# Designing a minibinder against Ac75

Our target is Ac75, a protein from Alphabaculovirus. The site is mostly helical, with a broad nonpolar surface and scattered polar and charged side chains. Against it we set a three-helix minibinder of 87 residues.

The target sequence, possibly a single domain: MDFFRNFVNQMVTSMPIVTKVAYVNVHIKNYMKELERDDTFRHKFITILQMFIDRQITVEDMCQIMDAVDGLKLTRRQIEYLVNRVYYNDHIILILQSYVRNHHLDDDQIDDLAQFLVHEINNAIIYAK

The starting binder: MSKEEKYKEEVKEILDKIFKVYKKIFRLLRDPEASNEEILETFDELTELDIELLKLMEENGAKNVEKVAEKIESNNFIIFILSALRN

The two are predicted to dock like this:
């Protein structure tokens, strides 16, 4: 596992965009697959994530923590983009806070989040032309 | 149908599918009875659509494909965050 993760991390920075997205999604999927096991990493990551969502640690602190997490396979630039997006976007942070605090997402929140995520992609497509 | 109109229609079709897959993933993540296997299979479906969209854009000479990819990756990380917090 560690050899494979290290080899794959070194390759990501040189890939074409489509290949890089496919690669990142494989890693996200693998981490979603392994999150069911109770282990020290999983519990620490969830705790830090909850503190960030509840605004108990700063954007810079979260970026440093995520940068130190072996196996996420994200560049520092990608980490900064993601952390800032979560922290400063009212649609995203309010839904995450609701989920953390209440363990609940109703159908309207699901529709709102899905619409927002697709809107962000479509908006980028429109200005890409 | 013009080349531009065909491209716009194909983008819309992929985005409609991505929207439906996002809702399916979020419903599965909310459901304590949903298996991790079902969630991962749905994420595979999403990944295929993400790649299909980016390839369509490249084939049509769209600029800022990297910016669209950044949005896609950021969205999928939000799915990961919700998956981690599902516990």
């Amino acid at each position: 596992m560690d050899f494979f993760r290290n080899f794959v991390n070194q390759m990501v920075t040189s890939m074409p965009i489509v290949t890089k997205v496919a690669y990142v999604n494989v890693h996200i999927k693998n981490y979603m697959k392994e999150l069911e096991r109770d282990d020290t990493f999983r519990h620490k990551f969830i705790t830090i994530l909850q503190m960030f969502i509840d605004r108990q640690i700063t954007v810079e602190d979260m970026c440093q923590i995520m940068d130190a997490v072996d196996g996420l396979k994200l560049t520092r630039r990608q980490i900064e983009y993601l952390v800032n997006r979560v922290y400063y976007n009212d649609h995203i942070i309010l839904i995450l806070q609701s989920y953390v605090r209440n363990h609940h997402l109703d159908d309207d929140q699901i529709d709102d989040l899905a619409q927002f995520l697709v809107h962000e992609i479509n908006n980028a497509i429109i200005y890409a032309k | 149908m013009s080349k531009e109109e065909k491209y716009k229609e194909e983008v819309k079709e992929i985005l409609d599918k991505i929207f439906k897959v996002y809702k399916k993933i979020f419903r599965l993540l909310r459901d304590p009875e949903a298996s991790n296997e079902e969630i991962l299979e749905t994420f595979d479906e999403l990944t295929e659509l993400d790649i299909e969209l980016l390839k369509l854009m490249e084939e049509n000479g769209a600029k800022n494909v990297e910016k669209v990819a950044e949005k896609i990756e950021s969205n999928n990380f939000i799915i990961f965050i919700l998956s981690a917090l599902r516990n």

Every structure and binding change here comes from computational prediction, and none from the lab. All edits are in the binder, and each variant is compared with the baseline, the best design so far.

## F43W and E70D

We begin with F43W and E70D, which leave predicted affinity about the same. In helix 2, tryptophan keeps phenylalanine's contacts with target Asn25, Ile28 and Lys29, adds Met32, and hydrogen-bonds to the Asn25 backbone. In helix 3, Asp70 forms a salt bridge with target Arg77. Extra contacts, then, need not mean a better design.

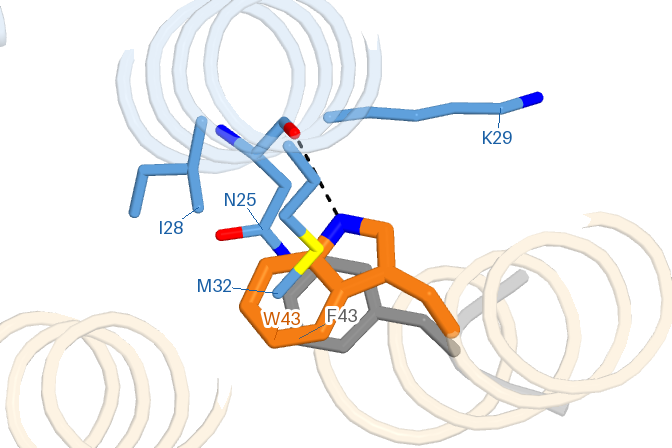
F43W beside Asn25, Ile28, Lys29 and Met32, with the old side chain gray, the new one orange and target residues blue, as in all close-ups. Dashes in these pictures mark polar contacts in a single prediction; some don't hold up in repeat predictions, and the text doesn't count them.

## E58D and F80Y

With E58D and F80Y, computed binding holds steady. Asp58, in helix 2, reaches target Met15. In helix 3, Tyr80 hydrogen-bonds to target Tyr31 and stays against Leu35 and Phe45, but leaves Ile28 and Met32. The polar gain may offset the lost packing.

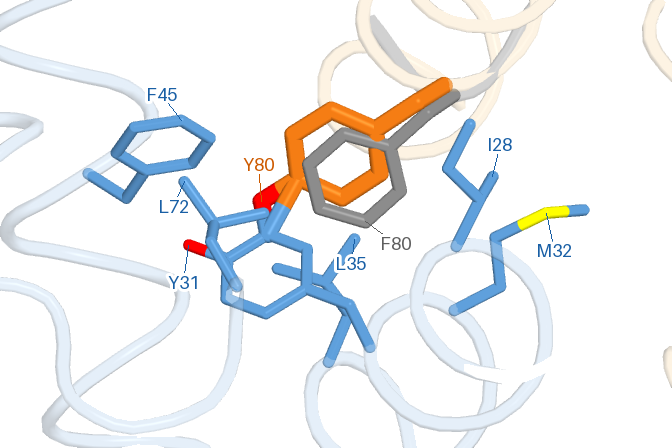
F80Y among target Ile28, Tyr31, Met32, Leu35 and Phe45.

## L40F and N64S

The pair L40F and N64S is predicted to stabilize the complex. Position 40, in helix 2, still lies against target Lys29, Met32 and Lys33, and loop position 64 still meets Ala128. Unchanged partners explain little, though a ring might cover the methionine and lysine stems better. Both edits enter the baseline.

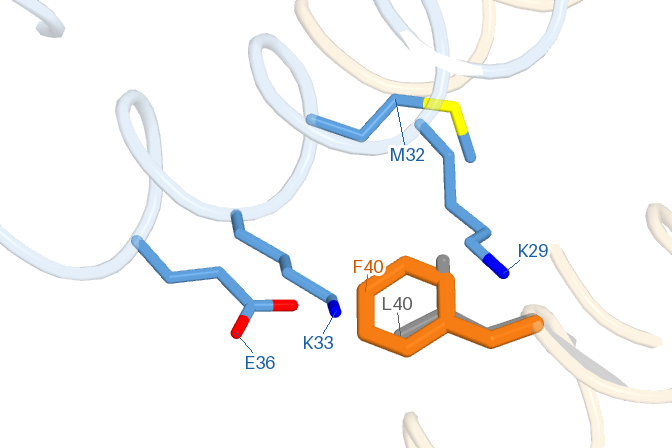
L40F against target Lys29, Met32, Lys33 and Glu36.

## F80Y and I81M

Combining F80Y with I81M is computed to be neutral. Tyr80 retains the phenylalanine's partners. Next door, Met81 keeps target Leu49 and trades Leu96 for Phe52, one nonpolar neighbor for another.

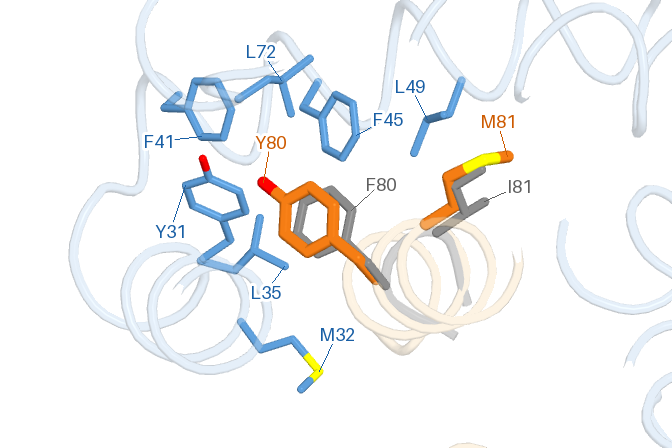
F80Y and I81M near target Tyr31, Met32, Leu35, Phe45 and Leu49.

## D50E and S74E

After D50E and S74E, predicted affinity is lower. Glu50, in helix 2, preserves the hydrogen bond to target Asn25. In helix 3, Ser74 touches target Tyr81 and hydrogen-bonds to Arg85; glutamate makes a salt bridge with Arg85 but leaves Tyr81. Binder Lys71 also loses its bond to Tyr81, so longer acids may disturb this polar network.

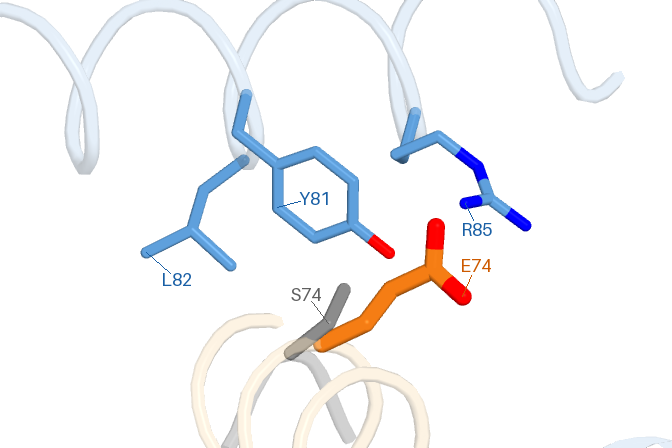
S74E beside target Tyr81, Leu82 and Arg85.

## F40K and S64N

Next come F40K and S64N, and the modelled interaction gets weaker. Lys40 gains a salt bridge with target Glu36 and keeps Met32, but abandons Lys29 and Lys33, which may repel it. Asn64 meets Ala128 as serine does. Either the lost ring or the returning asparagine could be responsible.

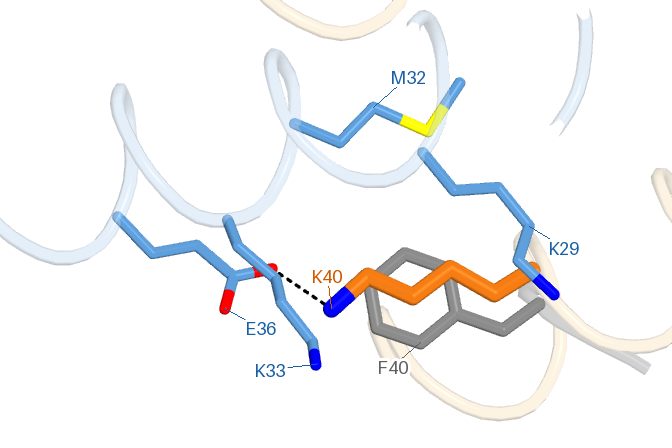
F40K near target Lys29, Met32, Lys33 and Glu36.

## R27W and E73R

R27W with E73R is computed to be unfavorable. In helix 1, Trp27 exchanges a salt bridge with target Asp111 for contact with Ile110. In helix 3, Arg73 keeps target Val24 but loses glutamate's contact with Val21 and hydrogen bond to Gln78. It also brings positive charge near target Arg77, probably a poor match.

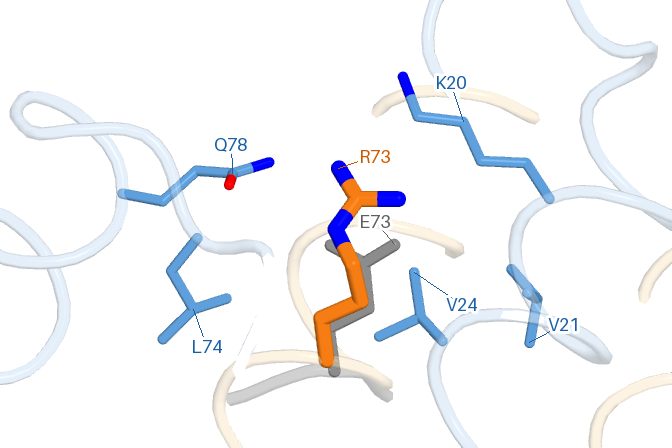
E73R near target Lys20, Val21, Val24 and Gln78.

## A69V and I78A

With A69V and I78A, both in helix 3, computed binding goes down. Val69 makes fuller contact with target Ile17 and Val21 and adds Lys20. Ala78 still reaches target Ile92, with much less nonpolar surface. Binder Asp50 also loses its bond to target Asn25. Crowding at one position or a cavity at the other could explain the drop.

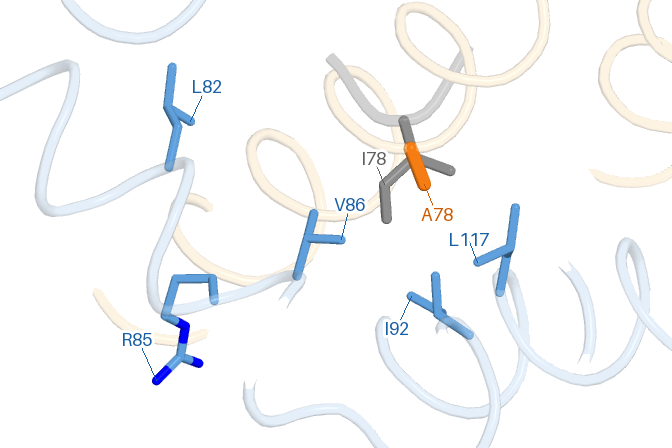
I78A among target Leu82, Arg85, Val86, Ile92 and Leu117.

## E73R and F80L

E73R together with F80L is predicted to destabilize the complex. Arg73 again loses target Val21 and Gln78. Leu80 keeps target Tyr31 and Met32 and gains Ile28, but no longer reaches Leu35 or Phe45. This pocket may prefer a ring, although the arginine could account for the decline by itself.

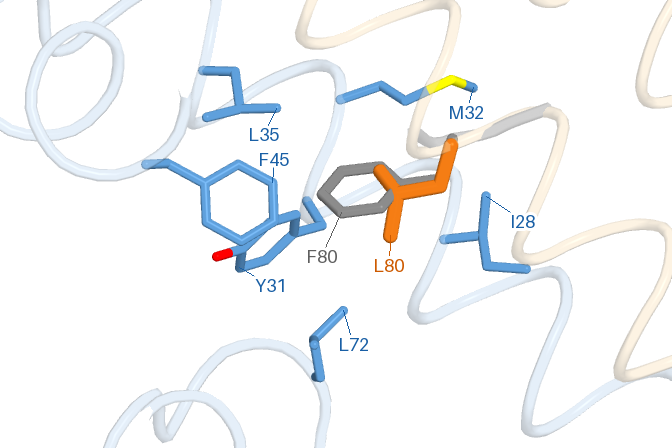
F80L among target Ile28, Tyr31, Met32, Leu35 and Phe45.

## F40Y and A84V

For F40Y and A84V, predicted affinity is essentially unchanged. Tyr40 keeps the ring's contacts and hydrogen-bonds to target Glu36. In helix 3, Val84 extends alanine's contact with target Phe45 to Leu35, Ile46 and Leu49. Both seem to fit, with no net benefit.

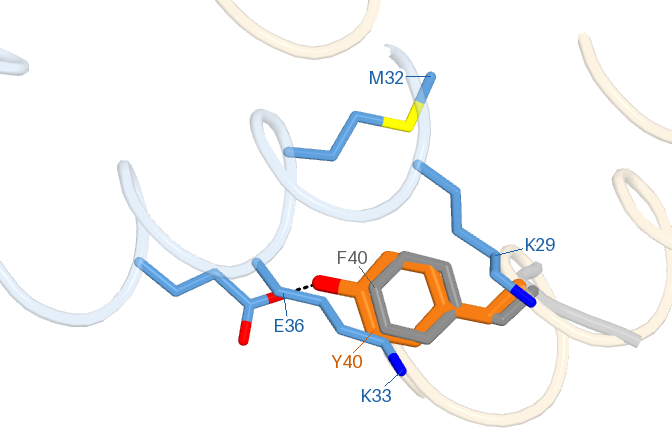
F40Y beside target Lys29, Met32, Lys33 and Glu36.

## K63H and I72L

The modelled interaction stays level with K63H and I72L. In the loop, histidine gives up lysine's contact with target Lys129, suggesting that it matters little. In helix 3, leucine rests on target Ile121 just as isoleucine does.

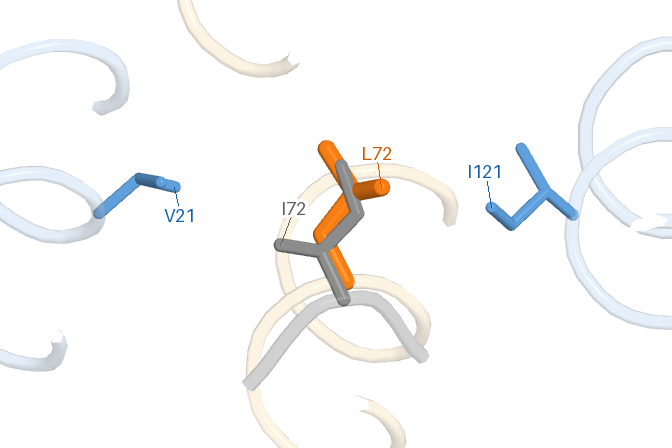
I72L near target Val21 and Ile121.

## Y7W and D50L

Now take Y7W and D50L: computed binding goes down. In helix 1, Tyr7 only grazes target Ile125, and tryptophan finds no lasting partner. Leu50 cannot make aspartate's hydrogen bond to target Asn25, and merely brushes it and Ile121. Leaving that amide with less polar support is a plausible cost.

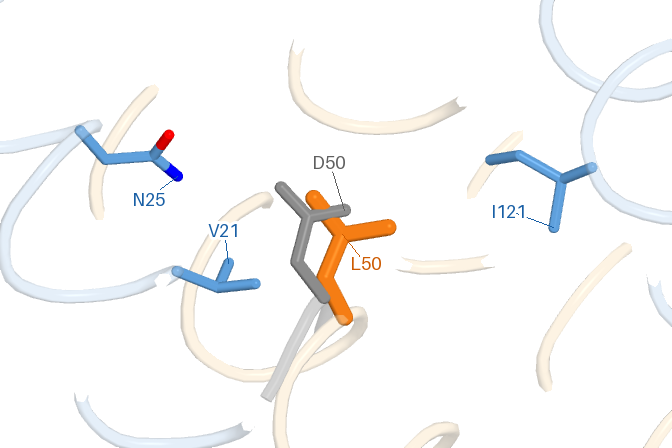
D50L near target Val21, Asn25 and Ile121.

## T47S and S64A

With T47S and S64A, the modelled interaction gets stronger. In helix 2, Ser47 keeps threonine's contact and hydrogen bond with target Asn25. Ala64 trades a steady contact with target Ala128 for light touches on Ala124, Ile125, Ala128 and Lys129.

Elsewhere, binder Phe40 gains target Glu36, Ile51 gains Val21, and Glu73 gains Arg77. Smaller side chains may let the helices settle better, though we cannot separate the edits. Both join the baseline.

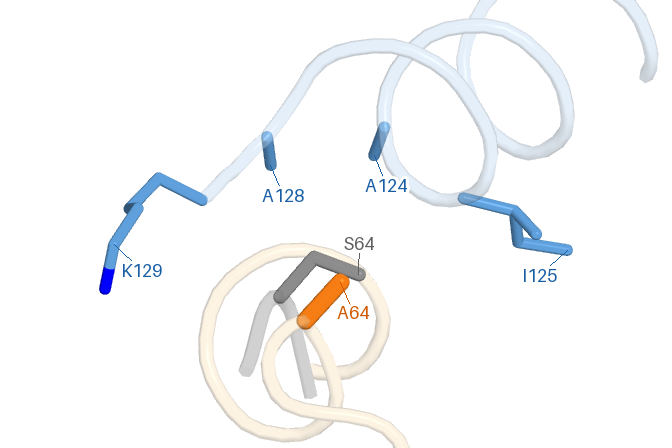
S64A near target Ala124, Ile125, Ala128 and Lys129.

## L54I and E70S

Predicted affinity is lower for L54I and E70S. In helix 2, Ile54 shifts from target Val21 to Ile17 and Val18, and binder Ile51 also loses Val21. Ser70 touches target Tyr81 but removes an acid near Arg77. Poorer coverage of Val21 may contribute, so even an isomer is not necessarily a safe swap.

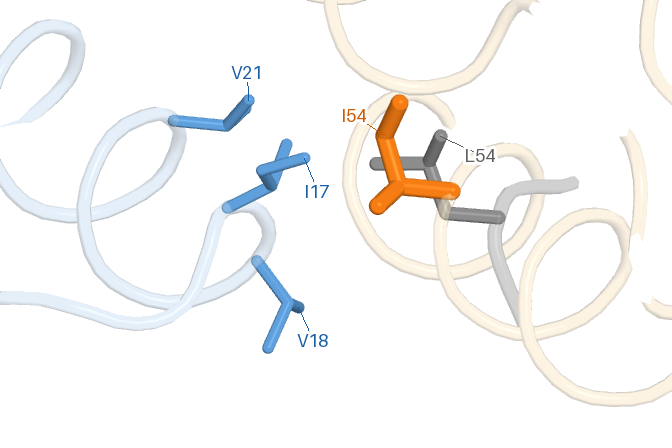
L54I beside target Ile17, Val18 and Val21.

## M57L and R86I

M57L and R86I leave computed binding where it is. Leu57, in helix 2, maintains the contact with target Ile125. At the end of helix 3, Ile86 rests on target Tyr99, which arginine only skims. Binder Leu82 and Leu85 both lose Tyr99, however, perhaps cancelling any gain.

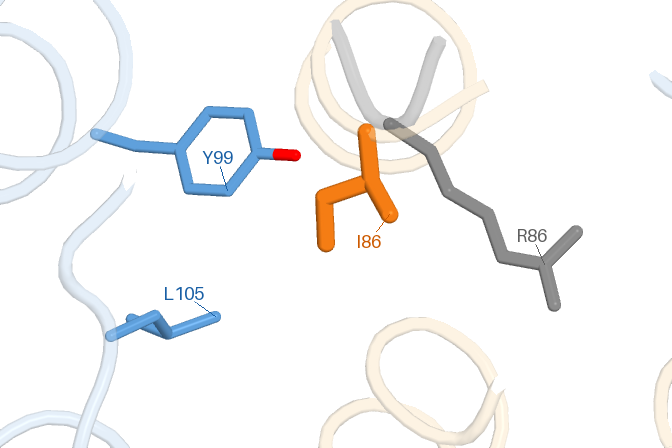
R86I near target Tyr99 and Leu105.

## L29A and S47Y

The combination of L29A and S47Y is computed to be unfavorable. In helix 1, Ala29 makes a backbone hydrogen bond to target Tyr99, which leucine scarcely reaches. Tyr47 spreads over target Val21, Ala22 and Asn25, but loses serine's hydrogen bond to Asn25. This spot probably suits a small hydroxyl side chain better than a bulky ring.

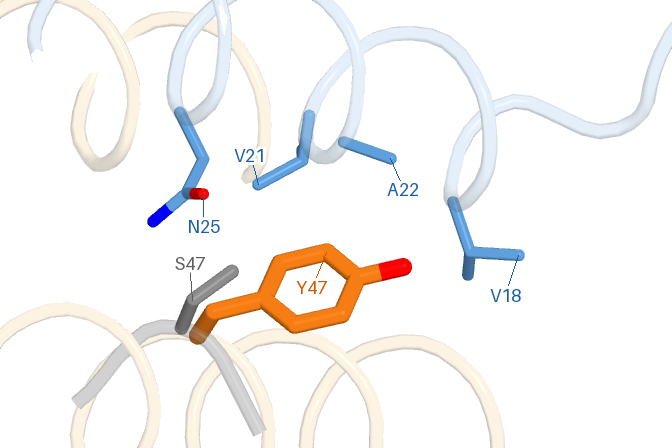
S47Y against target Val18, Val21, Ala22 and Asn25.

## E66Y and I79M

With E66Y and I79M, both in helix 3, the modelled interaction gets much weaker. Tyr66 touches target Ile17, as glutamate does, while Met79 loses isoleucine's faint contact with Met32. Binder Phe43 also leaves target Asn25. These modest changes do not explain so large a fall.

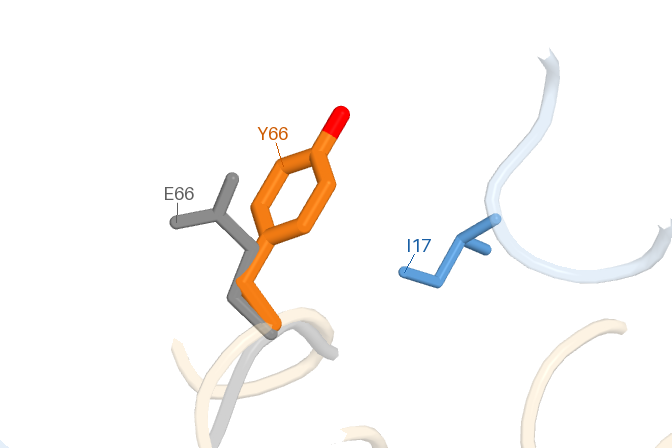
E66Y beside target Ile17.

## F26M and L85D

F26M with L85D is predicted to destabilize the complex greatly. In helix 1, Met26 keeps target Ile110, Leu113 and Ala114 but loses Leu117. In helix 3, Leu85 sits among target Leu49, Gln50, Tyr99 and Val100. Aspartate retains only Tyr99, adding Ile46 and a hydrogen bond to His103. Putting a charge in this largely nonpolar pocket is probably costly, and the lost ring may compound it.

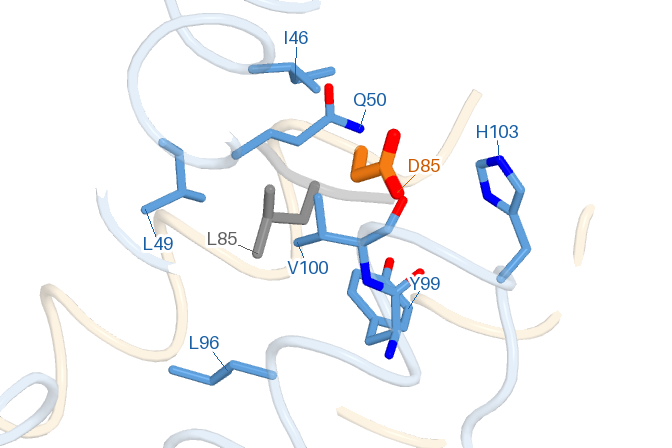
L85D among target Ile46, Leu49, Gln50, Tyr99, Val100 and His103.

## V65I and S83F

For V65I and S83F, both in helix 3, computed binding goes down. Ile65 keeps valine's contact with target Ile17. Phe83 presses against target Met32 and Leu35, which serine just grazes. Meanwhile, binder Glu73 loses its salt bridge with target Arg77, so the added bulk may displace the helix.

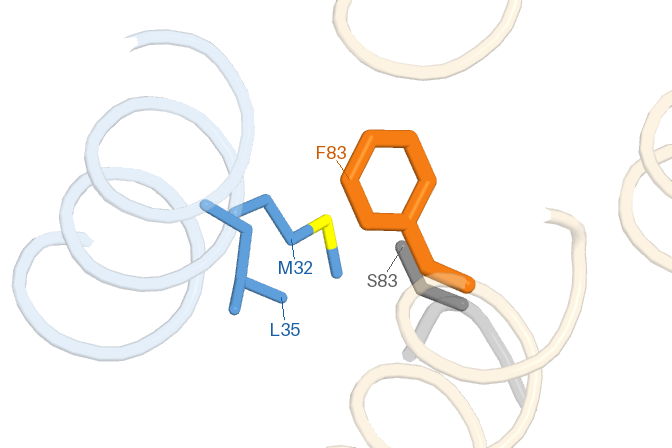
S83F against target Met32 and Leu35.

## What Ac75 wants from a binder

The best design is the baseline established by T47S and S64A. It differs from the start by L40F, T47S and N64A, and its predicted affinity is much higher, with a confidently modelled interface.

Its sequence: MSKEEKYKEEVKEILDKIFKVYKKIFRLLRDPEASNEEIFETFDELSELDIELLKLMEENGAKAVEKVAEKIESNNFIIFILSALRN

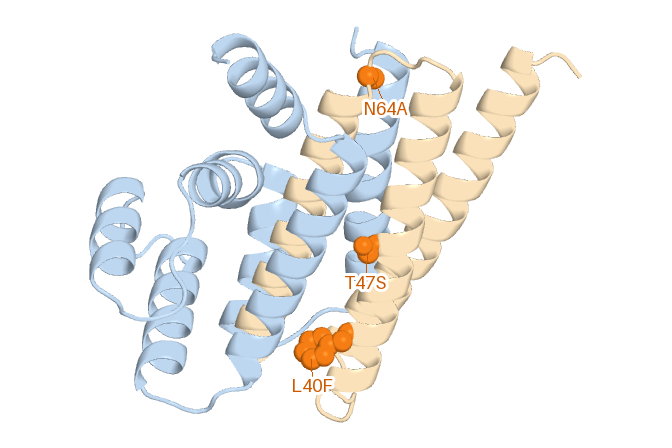
The final complex, with the target pale blue, the binder pale orange and side chains that differ from the start as orange spheres.

Because the edits come in pairs, these lessons are inferences. The predictions favor a broad nonpolar face: binder Phe19, Tyr22 and Phe26 along the target helix bearing Ala114 and Leu117, Leu54 on target Val21, and Leu85 by target Leu49 and Val100. They favor aromatic rings at binder position 40, over target Lys29, Met32 and Lys33, and at position 80, by target Tyr31, Leu35 and Phe45. Phenylalanine or tyrosine serves at either.

They also favor compact polar partners for target Asn25, supplied by binder Ser47, Asp50 and Asn76. Binder Ser74 and Glu73 suit target Arg85 and Arg77, while binder Lys23 and Arg30 pair with target Asp111 and Asp107. Loop position 64 does best small.

The predictions argue against charge at binder position 85, positive residues at 40 or 73, and bulk at 47 or 83. E66Y with I79M is also best avoided, though the reason is unclear. An added contact counts for little here if it disturbs the fit around it.